Mutating a Minibinder Against a MarR Family Transcription Regulator

The target is a MarR family winged helix-turn-helix transcriptional regulator from Actinomycetes, a DNA-binding protein; the sequence may be only one domain of it. The binder is a 76-residue minibinder.

Target sequence: MSRPGAPPAGTSGGEPPDRTPVARFEAGVSALVRWSESNHIRLAVARRSGCDLASSELRLLEHFDLVAPMRVSDVAECLHVDVSTVSIQLRRLRQERLVEGLPDGSDGRVTLVSITAEGRVVMARVRAARRELLGEVFAQLPAAELEQAARVLLLVQQHMLGDARRTGG

Starting design: MSEEERERRREEFRREMSRLFREFFRRRDEEGERSRENREAFLRGLEEILRKYEDEDDYIIYLSAFYLLRARNILE

Folding the sequences together gives this model.
Amino acid sequence: MSRPGAPPAGTSGGEPPDRTPVARFEAGVSALVRWSESNHIRLAVARRSGCDLASSELRLLEHFDLVAPMRVSDVAECLHVDVSTVSIQLRRLRQERLVEGLPDGSDGRVTLVSITAEGRVVMARVRAARRELLGEVFAQLPAAELEQAARVLLLVQQHMLGDARRTGG
Amino acid sequence: MSEEERERRREEFRREMSRLFREFFRRRDEEGERSRENREAFLRGLEEILRKYEDEDDYIIYLSAFYLLRARNILE
């Protein structure tokens, strides 16, 4: 017969659970990442948006929604992936007419890839679906608290800029 | 600010960033992969655009992360 009582702590080595603000923030970010990667959330976004692109294809479409027409090699560099990987991902995007090729007006040797109007519609639907899901998650949170959390995340962006300068310098 | 005005600001931000990246790759084609001047000009332009839009709505803040990650990748 099992005893009621205190199960063993999940922490070993005598180290107490870390309750510092940074540790709590890290735990929250880890949980959010895991939530966003979960299969049921990916499917929920697909159902609301009508978009069933693979995550890698969606990342690529998002790139073209946010950045000007580019050569495949430049896109590969921006995404830190092989050119062959980008080319494979572009097949479906082209088949579904979400992206198209454009001539390089100053250099006829290079074809640029650009998002189409339909591609932008798909991205808009995906972003709306994501906001709806986040709105449901945070339905009970006061708006001021959500805004404060968003501003904290801005500090990470400022740090990213510092990292970019160190890498490029 | 109206939703239409927000969308116009978001489009302006995206357009400026797109121009910045396009210019970087154009100069790299002309001057070579390791031009320090081109990399420094790109970083200054990036900071200028980010500062220009720093007080905008949360969507522009979100977009900034996408551009920053890509900037880090191309500068590596």

The starting design has three helices. In the modelled complex, helix 1 lies along the target's L66–C78 stretch: F21 and F25 pack on V67, M70 and C78, R28 pairs with E77, and D29 pairs with R71. Helix 2 reaches the target's late helix, where E47 pairs with R165. Helix 3 runs between the two areas, with Y67 at L66 and L68 at M160 and L161. No binding has been measured here: the structures and the verdicts on affinity are all computed predictions. Each mutant is compared with the reference, meaning the best design so far, which at first is the starting design.

1. Problem. On helix 3, R70 hydrogen-bonds to target H63 and packs on C78. Does R70→I improve complementarity at the interface with the target?
Solution. No, predicted binding is about unchanged, and the reference stays as it is. I70 still packs on C78 but gives up the bond to H63. Elsewhere, F21 loses C78 and I61 loses a backbone hydrogen bond to Q157. Perhaps a nonpolar side chain suits C78 well enough to offset the lost polar contacts.

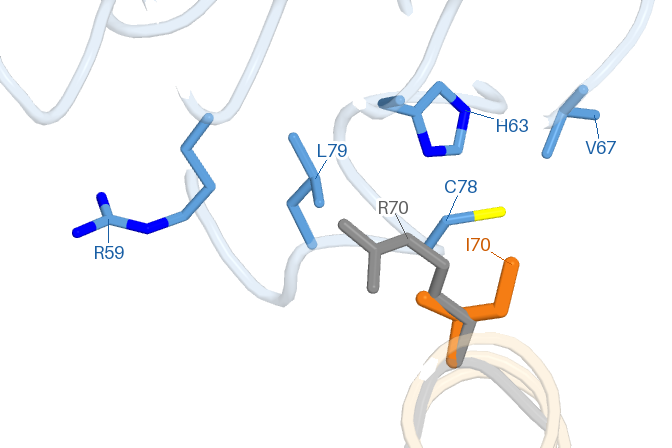
Close-up of R70→I, with the old side chain gray, the new one orange and target residues R59, H63, V67, C78 and L79 blue. Each close-up shows one of several predicted models, with close polar atoms joined by dashes; some don't hold up in repeat predictions, and the text doesn't count them.

2. Problem. F25 on helix 1 packs on M70, D74 and C78, and E47 on helix 2 packs on L161 and forms a salt bridge with R165. Should I prioritize F25→Q + E47→M when choosing which binders to make?
Solution. No, deprioritize it; predicted binding falls a long way. The model does not place this mutant reliably, so its new contacts cannot be read. Q25 is polar where an aromatic ring was packed, and M47 has no charge to offer R165. Either loss could matter, and this mutant cannot separate them.

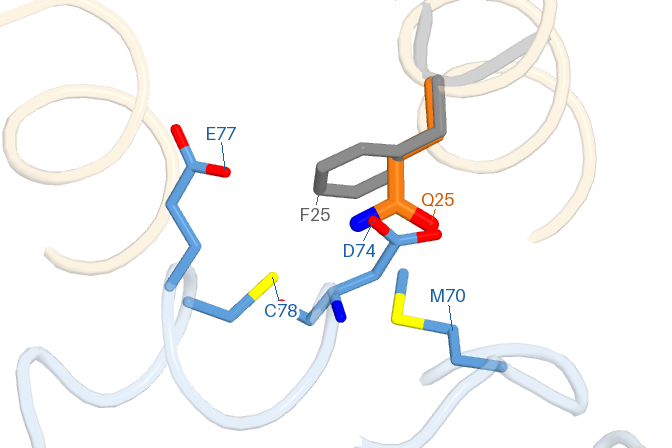
Close-up of F25→Q, the mutant laid onto the earlier design's pose, with target residues M70, D74, E77 and C78.

3. Problem. Three helix 3 mutations come together. A65 makes only slight contact with Q157, Y67 hydrogen-bonds to the backbone of L66 and packs on L66 and V67, and R70 has its contacts with H63 and C78. Rate A65→G + Y67→H + R70→I as positive, negative, or null for affinity.
Solution. Positive, most likely, by prediction; all three mutations enter the reference. H67 keeps the hydrogen bond and the packing on L66 but leaves V67. G65 still grazes Q157, I70 stays on C78, and F21 loses C78. R70→I is about neutral alone, so the gain seems to need at least one of the other two. The contacts do not show why.

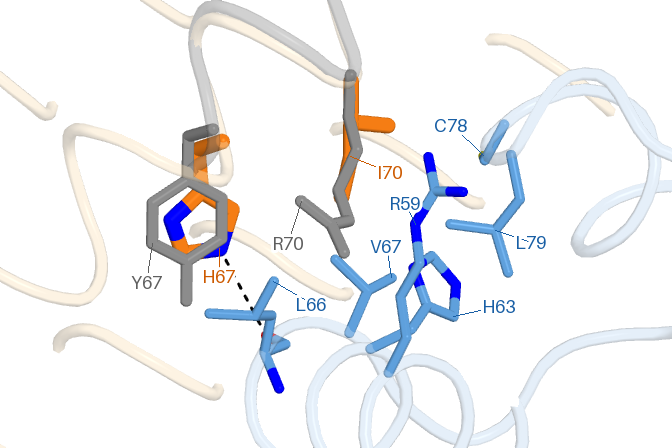
Close-up of Y67→H and R70→I, with target residues R59, H63, L66, V67, C78 and L79.

4. Problem. R72, near the end of helix 3, forms a salt bridge with target D163. Does R72→L improve complementarity at the interface with the target?
Solution. Yes, predicted binding improves, and L72 joins the reference. L72 packs on D163 and A164, while R39 loses its packing on G168. As this is a single mutation, the gain belongs to it. A likely reason is that a nonpolar side chain suits A164, and that this outweighs the lost charge pair.

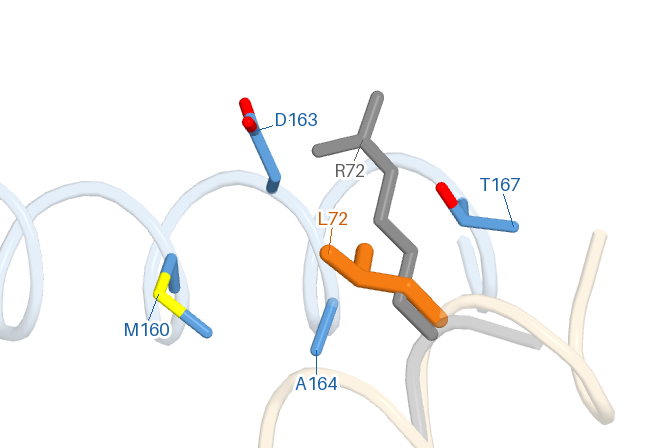
Close-up of R72→L, with target residues M160, D163, A164 and T167.

5. Problem. I61 on helix 3 lightly touches L154 and Q157, and L72 packs on D163 and A164. Should I prioritize I61→L + L72→V when choosing which binders to make?
Solution. No, deprioritize it; predicted binding falls, and the reference is kept. The binder shifts on the target. L61 now brushes L66 and R127, V72 brushes only C78, and L69 loses M160. Valine is shorter than leucine, which may weaken the hold near A164, but the two mutations cannot be told apart.

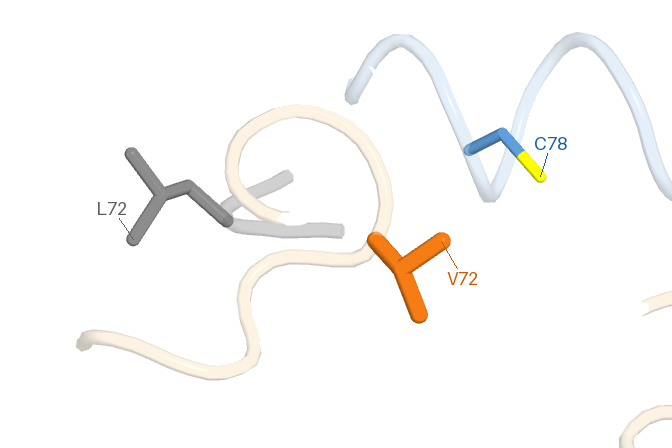
Close-up of L72→V, the old binder laid onto the new pose, with target residue C78.

6. Problem. E47 on helix 2 forms a salt bridge with target R165. Rate E47→W as positive, negative, or null for affinity.
Solution. Negative, most likely, and the predicted drop is large; E47 remains. The model gives no dependable placement for W47, so no new contacts can be listed. Tryptophan is bulky and uncharged, so it cannot replace the charge pairing with R165, which is the probable cause.

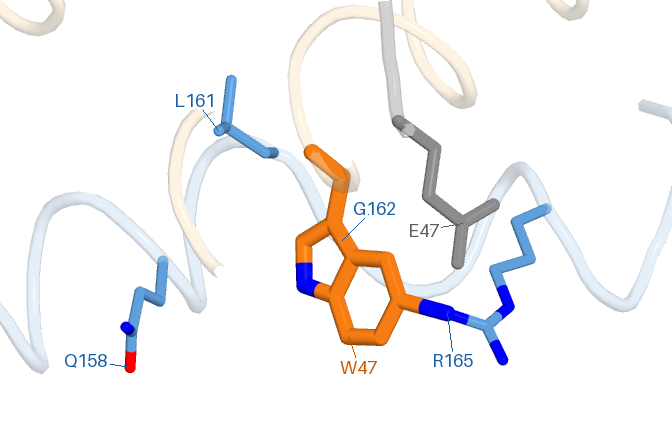
Close-up of E47→W, with target residues Q158, L161, G162 and R165.

7. Problem. R39 on helix 2 hydrogen-bonds to the backbone of T167. On helix 3, Y59 hydrogen-bonds to D65 and packs on R127, and L75 packs on T167. Does R39→Y + Y59→E + L75→Q improve complementarity at the interface with the target?
Solution. No, predicted binding worsens, and none of the three is kept. E59 gains a salt bridge with R127, but Y39 only grazes A164, Q75 only grazes T167, and L43 loses R165. The new charge pair apparently does not repay the contacts lost around T167.

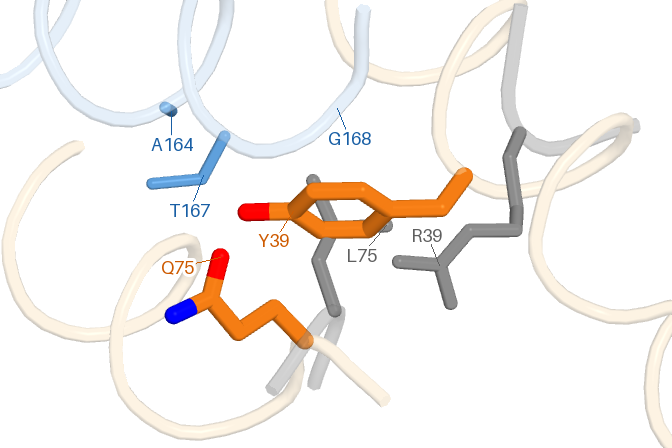
Close-up of R39→Y and L75→Q, with target residues A164, T167 and G168.

8. Problem. Neighbours on helix 3, L63 packs on L66 and S64 lightly touches Q157. Should I prioritize L63→N + S64→G when choosing which binders to make?
Solution. No, deprioritize it; predicted binding falls, and the reference stands. N63 still packs on L66, but G64 has no steady contact. S18, Y59 and F66 pick up packing on A68, L66 and H63 respectively, while F21 loses V67. A polar asparagine is probably a poorer partner for L66 than leucine, though the glycine may contribute too.

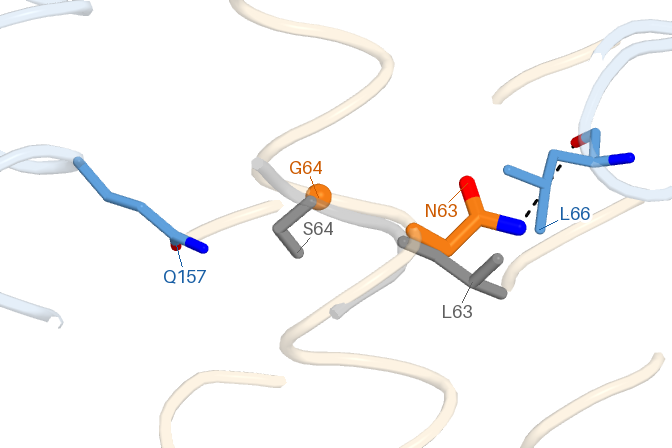
Close-up of L63→N and S64→G, with target residues L66 and Q157.

9. Problem. E47 is again the residue in question, with its salt bridge to R165. Rate E47→L as positive, negative, or null for affinity.
Solution. Negative, most likely, with another large predicted drop, so E47 stays. The binder shifts, L47 packs on Q158, and E40 now packs on R165. R14 also comes near R127, placing like charges together. Leucine is closer to glutamate in size than tryptophan is, so the missing negative charge looks like the common fault.

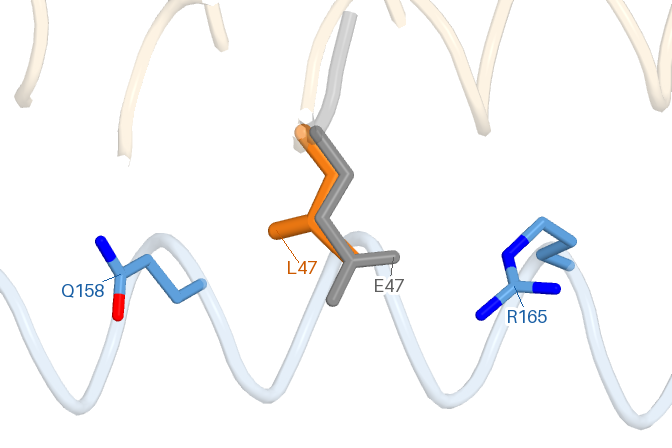
Close-up of E47→L, the old binder laid onto the new pose, with target residues Q158 and R165.

10. Problem. L69 on helix 3 packs on M160, L72 packs on D163 and A164, and E76 at the binder's end grazes T167. Does L69→S + L72→R + E76→Q improve complementarity at the interface with the target?
Solution. No, predicted binding worsens greatly, and the reference is unchanged. S69 and Q76 have no steady contact, R72 packs on M160, and Y59 gains a hydrogen bond to R127. The mutant trades two leucines for polar side chains beside a largely nonpolar patch. R72 also undoes a mutation that helped by itself, but the shares cannot be divided.

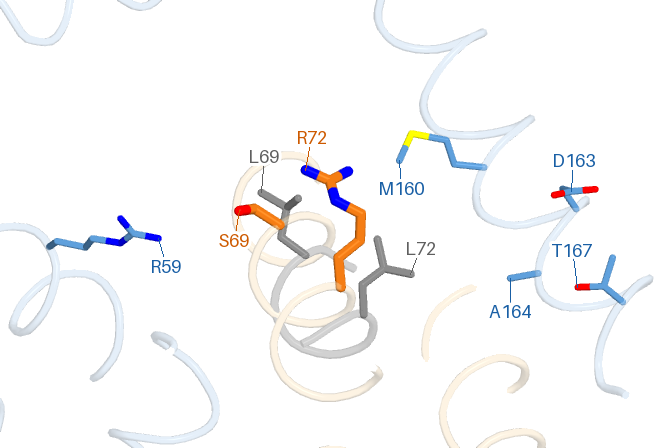
Close-up of L69→S and L72→R, with target residues R59, M160, D163, A164 and T167.

11. Problem. R22 on helix 1 lightly touches A68 and P69, and F66 on helix 3 packs on L66. Should I prioritize R22→Q + F66→Y when choosing which binders to make?
Solution. Yes, prioritize it; predicted binding rises, and both mutations enter the reference. Y66 keeps L66, packs on H63 and hydrogen-bonds to it. Q22 only grazes P69. N73 and L75 gain packing on C78 and G168. Tyrosine keeps the aromatic ring and adds a polar group, a plausible source of the gain, though Q22 may share in it.

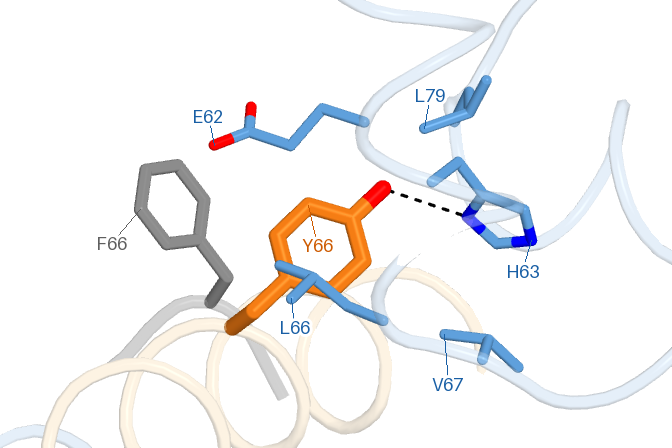
Close-up of F66→Y, with target residues E62, H63, L66, V67 and L79.

12. Problem. E47 pairs with R165, Y59 lightly touches R127, and Y62 on helix 3 has no steady contact. Rate E47→Q + Y59→D + Y62→F as positive, negative, or null for affinity.
Solution. Negative, most likely, and by a wide predicted margin; the reference stays. Q47 and D59 have no steady contact, and F62 only grazes Q157. L43 and L75 lose G168, and L72 loses A164. Glutamine resembles glutamate in size but lacks its charge, so losing the R165 pair is a likely contributor, not an isolated cause.

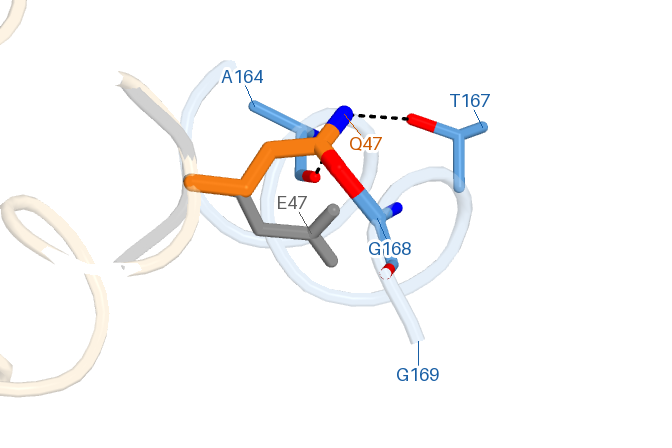
Close-up of E47→Q, the old binder laid onto the new pose, with target residues A164, T167, G168 and G169.

13. Problem. On helix 1, R14 sits near R120, a like charge, and R28 pairs with E77 while lying near R71. R34, in a loop, has no steady contact. Does R14→W + R28→Y + R34→N improve complementarity at the interface with the target?
Solution. No, predicted binding worsens sharply, and all three arginines remain. The mutant has no trustworthy modelled placement. Removing R14 takes away a like-charge clash, yet that does not save it. Tyrosine cannot supply the positive charge that E77 meets in R28, which may be part of the reason.

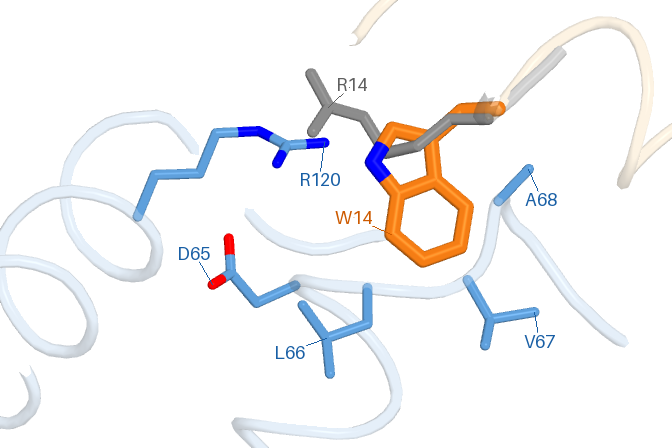
Close-up of R14→W, the mutant laid onto the earlier design's pose, with target residues D65, L66, V67, A68 and R120.

14. Problem. R28 has its salt bridge with E77 and its like-charge neighbour R71, while L68 on helix 3 packs on Q157, M160 and L161. Should I prioritize R28→K + L68→Q when choosing which binders to make?
Solution. Yes, prioritize it; predicted binding rises, and both mutations join the reference. K28 keeps the salt bridge and is no longer close to R71. Q68 keeps M160 and L161 but leaves Q157. L46 gains L161, while L43 loses A164 and G168, and L63 loses L66. Easing the repulsion at R71 may help, but Q68's share is unknown.

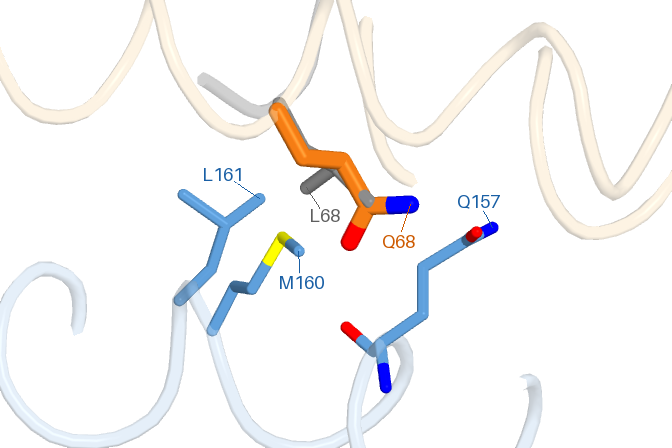
Close-up of L68→Q, with target residues Q157, M160 and L161.

15. Problem. Q22 on helix 1 now hydrogen-bonds to the backbone of P69, and I74 on helix 3 packs on E77 and C78. Rate Q22→I + I74→Y as positive, negative, or null for affinity.
Solution. Negative, most likely, with a large predicted fall; Q22 and I74 stay. I22 has no steady contact, and Y74 keeps E77 but loses C78. S18 trades its hydrogen bond to the A68 backbone for packing, F21 loses V67, and Y62 loses A150. New polar contacts from D58 to R131 and Y59 to D65 do not compensate. Isoleucine's side chain cannot hydrogen-bond, which probably hurts at P69.

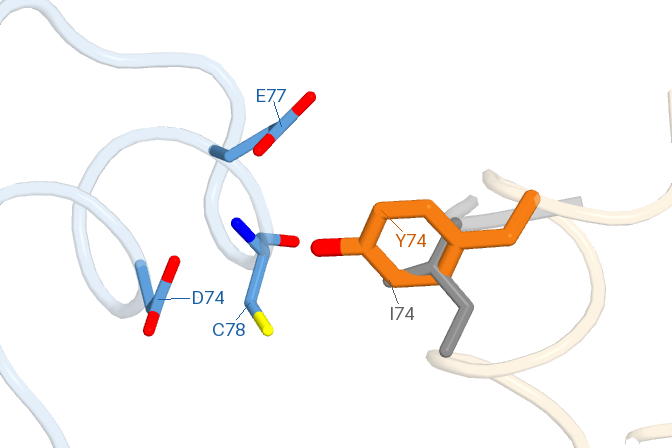
Close-up of I74→Y, with target residues D74, E77 and C78.

16. Problem. Q22 bonds to the P69 backbone, H67 hydrogen-bonds to the L66 backbone and packs on L66, and Q68 packs on M160 and L161. Does Q22→V + H67→Y + Q68→L improve complementarity at the interface with the target?
Solution. No, predicted binding worsens, and the reference is kept. V22 has no steady contact, Y67 keeps only its hydrogen bond, and L68 regains Q157. R39, L43 and Y62 gain contacts with T167, A164 and E62, but F21, L46 and Y62 lose V67, L161 and A150. Valine, like isoleucine, cannot make Q22's hydrogen bond, a likely part of the loss.

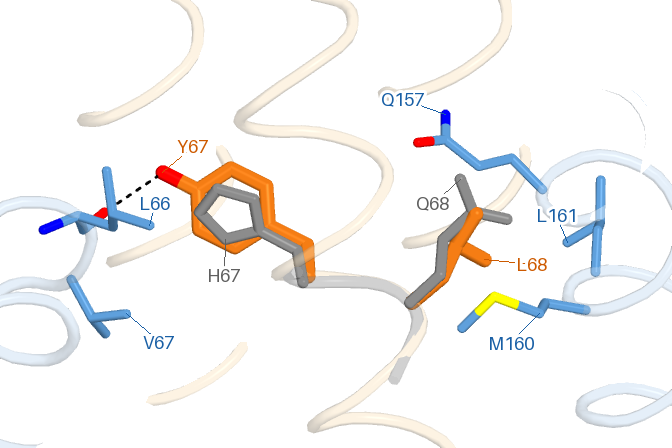
Close-up of H67→Y and Q68→L, with target residues L66, V67, Q157, M160 and L161.

The best design overall is therefore the reference after R28→K + L68→Q. It carries R22→Q, R28→K, A65→G, F66→Y, Y67→H, L68→Q, R70→I and R72→L, and is predicted to bind far better than the starting design.

Final design: MSEEERERRREEFRREMSRLFQEFFRRKDEEGERSRENREAFLRGLEEILRKYEDEDDYIIYLSGYHQLIALNILE

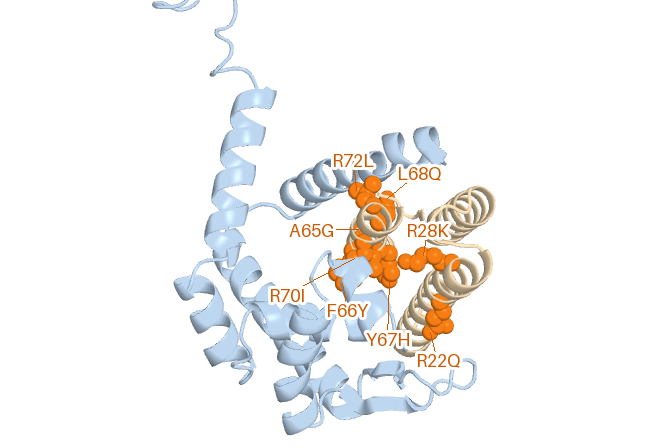
The whole final complex, target pale blue and binder pale orange, with the side chains that differ from the start shown as orange spheres.

What does this target want from a binder? The predictions favor a negative charge at position 47, facing R165. Tryptophan and leucine each fail badly there alone, and mutants carrying methionine or glutamine fail too, in company with other mutations. They also favor leucine at 72, near L161 and A164: it beats arginine in a direct comparison, and the mutant with valine does worse.

Other lessons are less certain, because the mutations came together. On helix 1, a positive side chain at 28 suits E77, with lysine a reasonable choice; an aromatic at 25 suits M70 and C78; and glutamine at 22 can reach the P69 backbone, which isoleucine and valine cannot. On helix 3, tyrosine at 66 suits H63 and L66, histidine at 67 suits L66, and isoleucine at 74 suits E77 and C78. Isoleucine at 70 is tolerated rather than clearly helpful, and glutamine at 68 is compatible with M160 and L161.

The predictions advise against uncharged replacements for E47 and, more tentatively, against polar ones for the leucines at 63, 69 and 75. A new salt bridge, as at 59, is no guarantee of a gain if packing is lost elsewhere.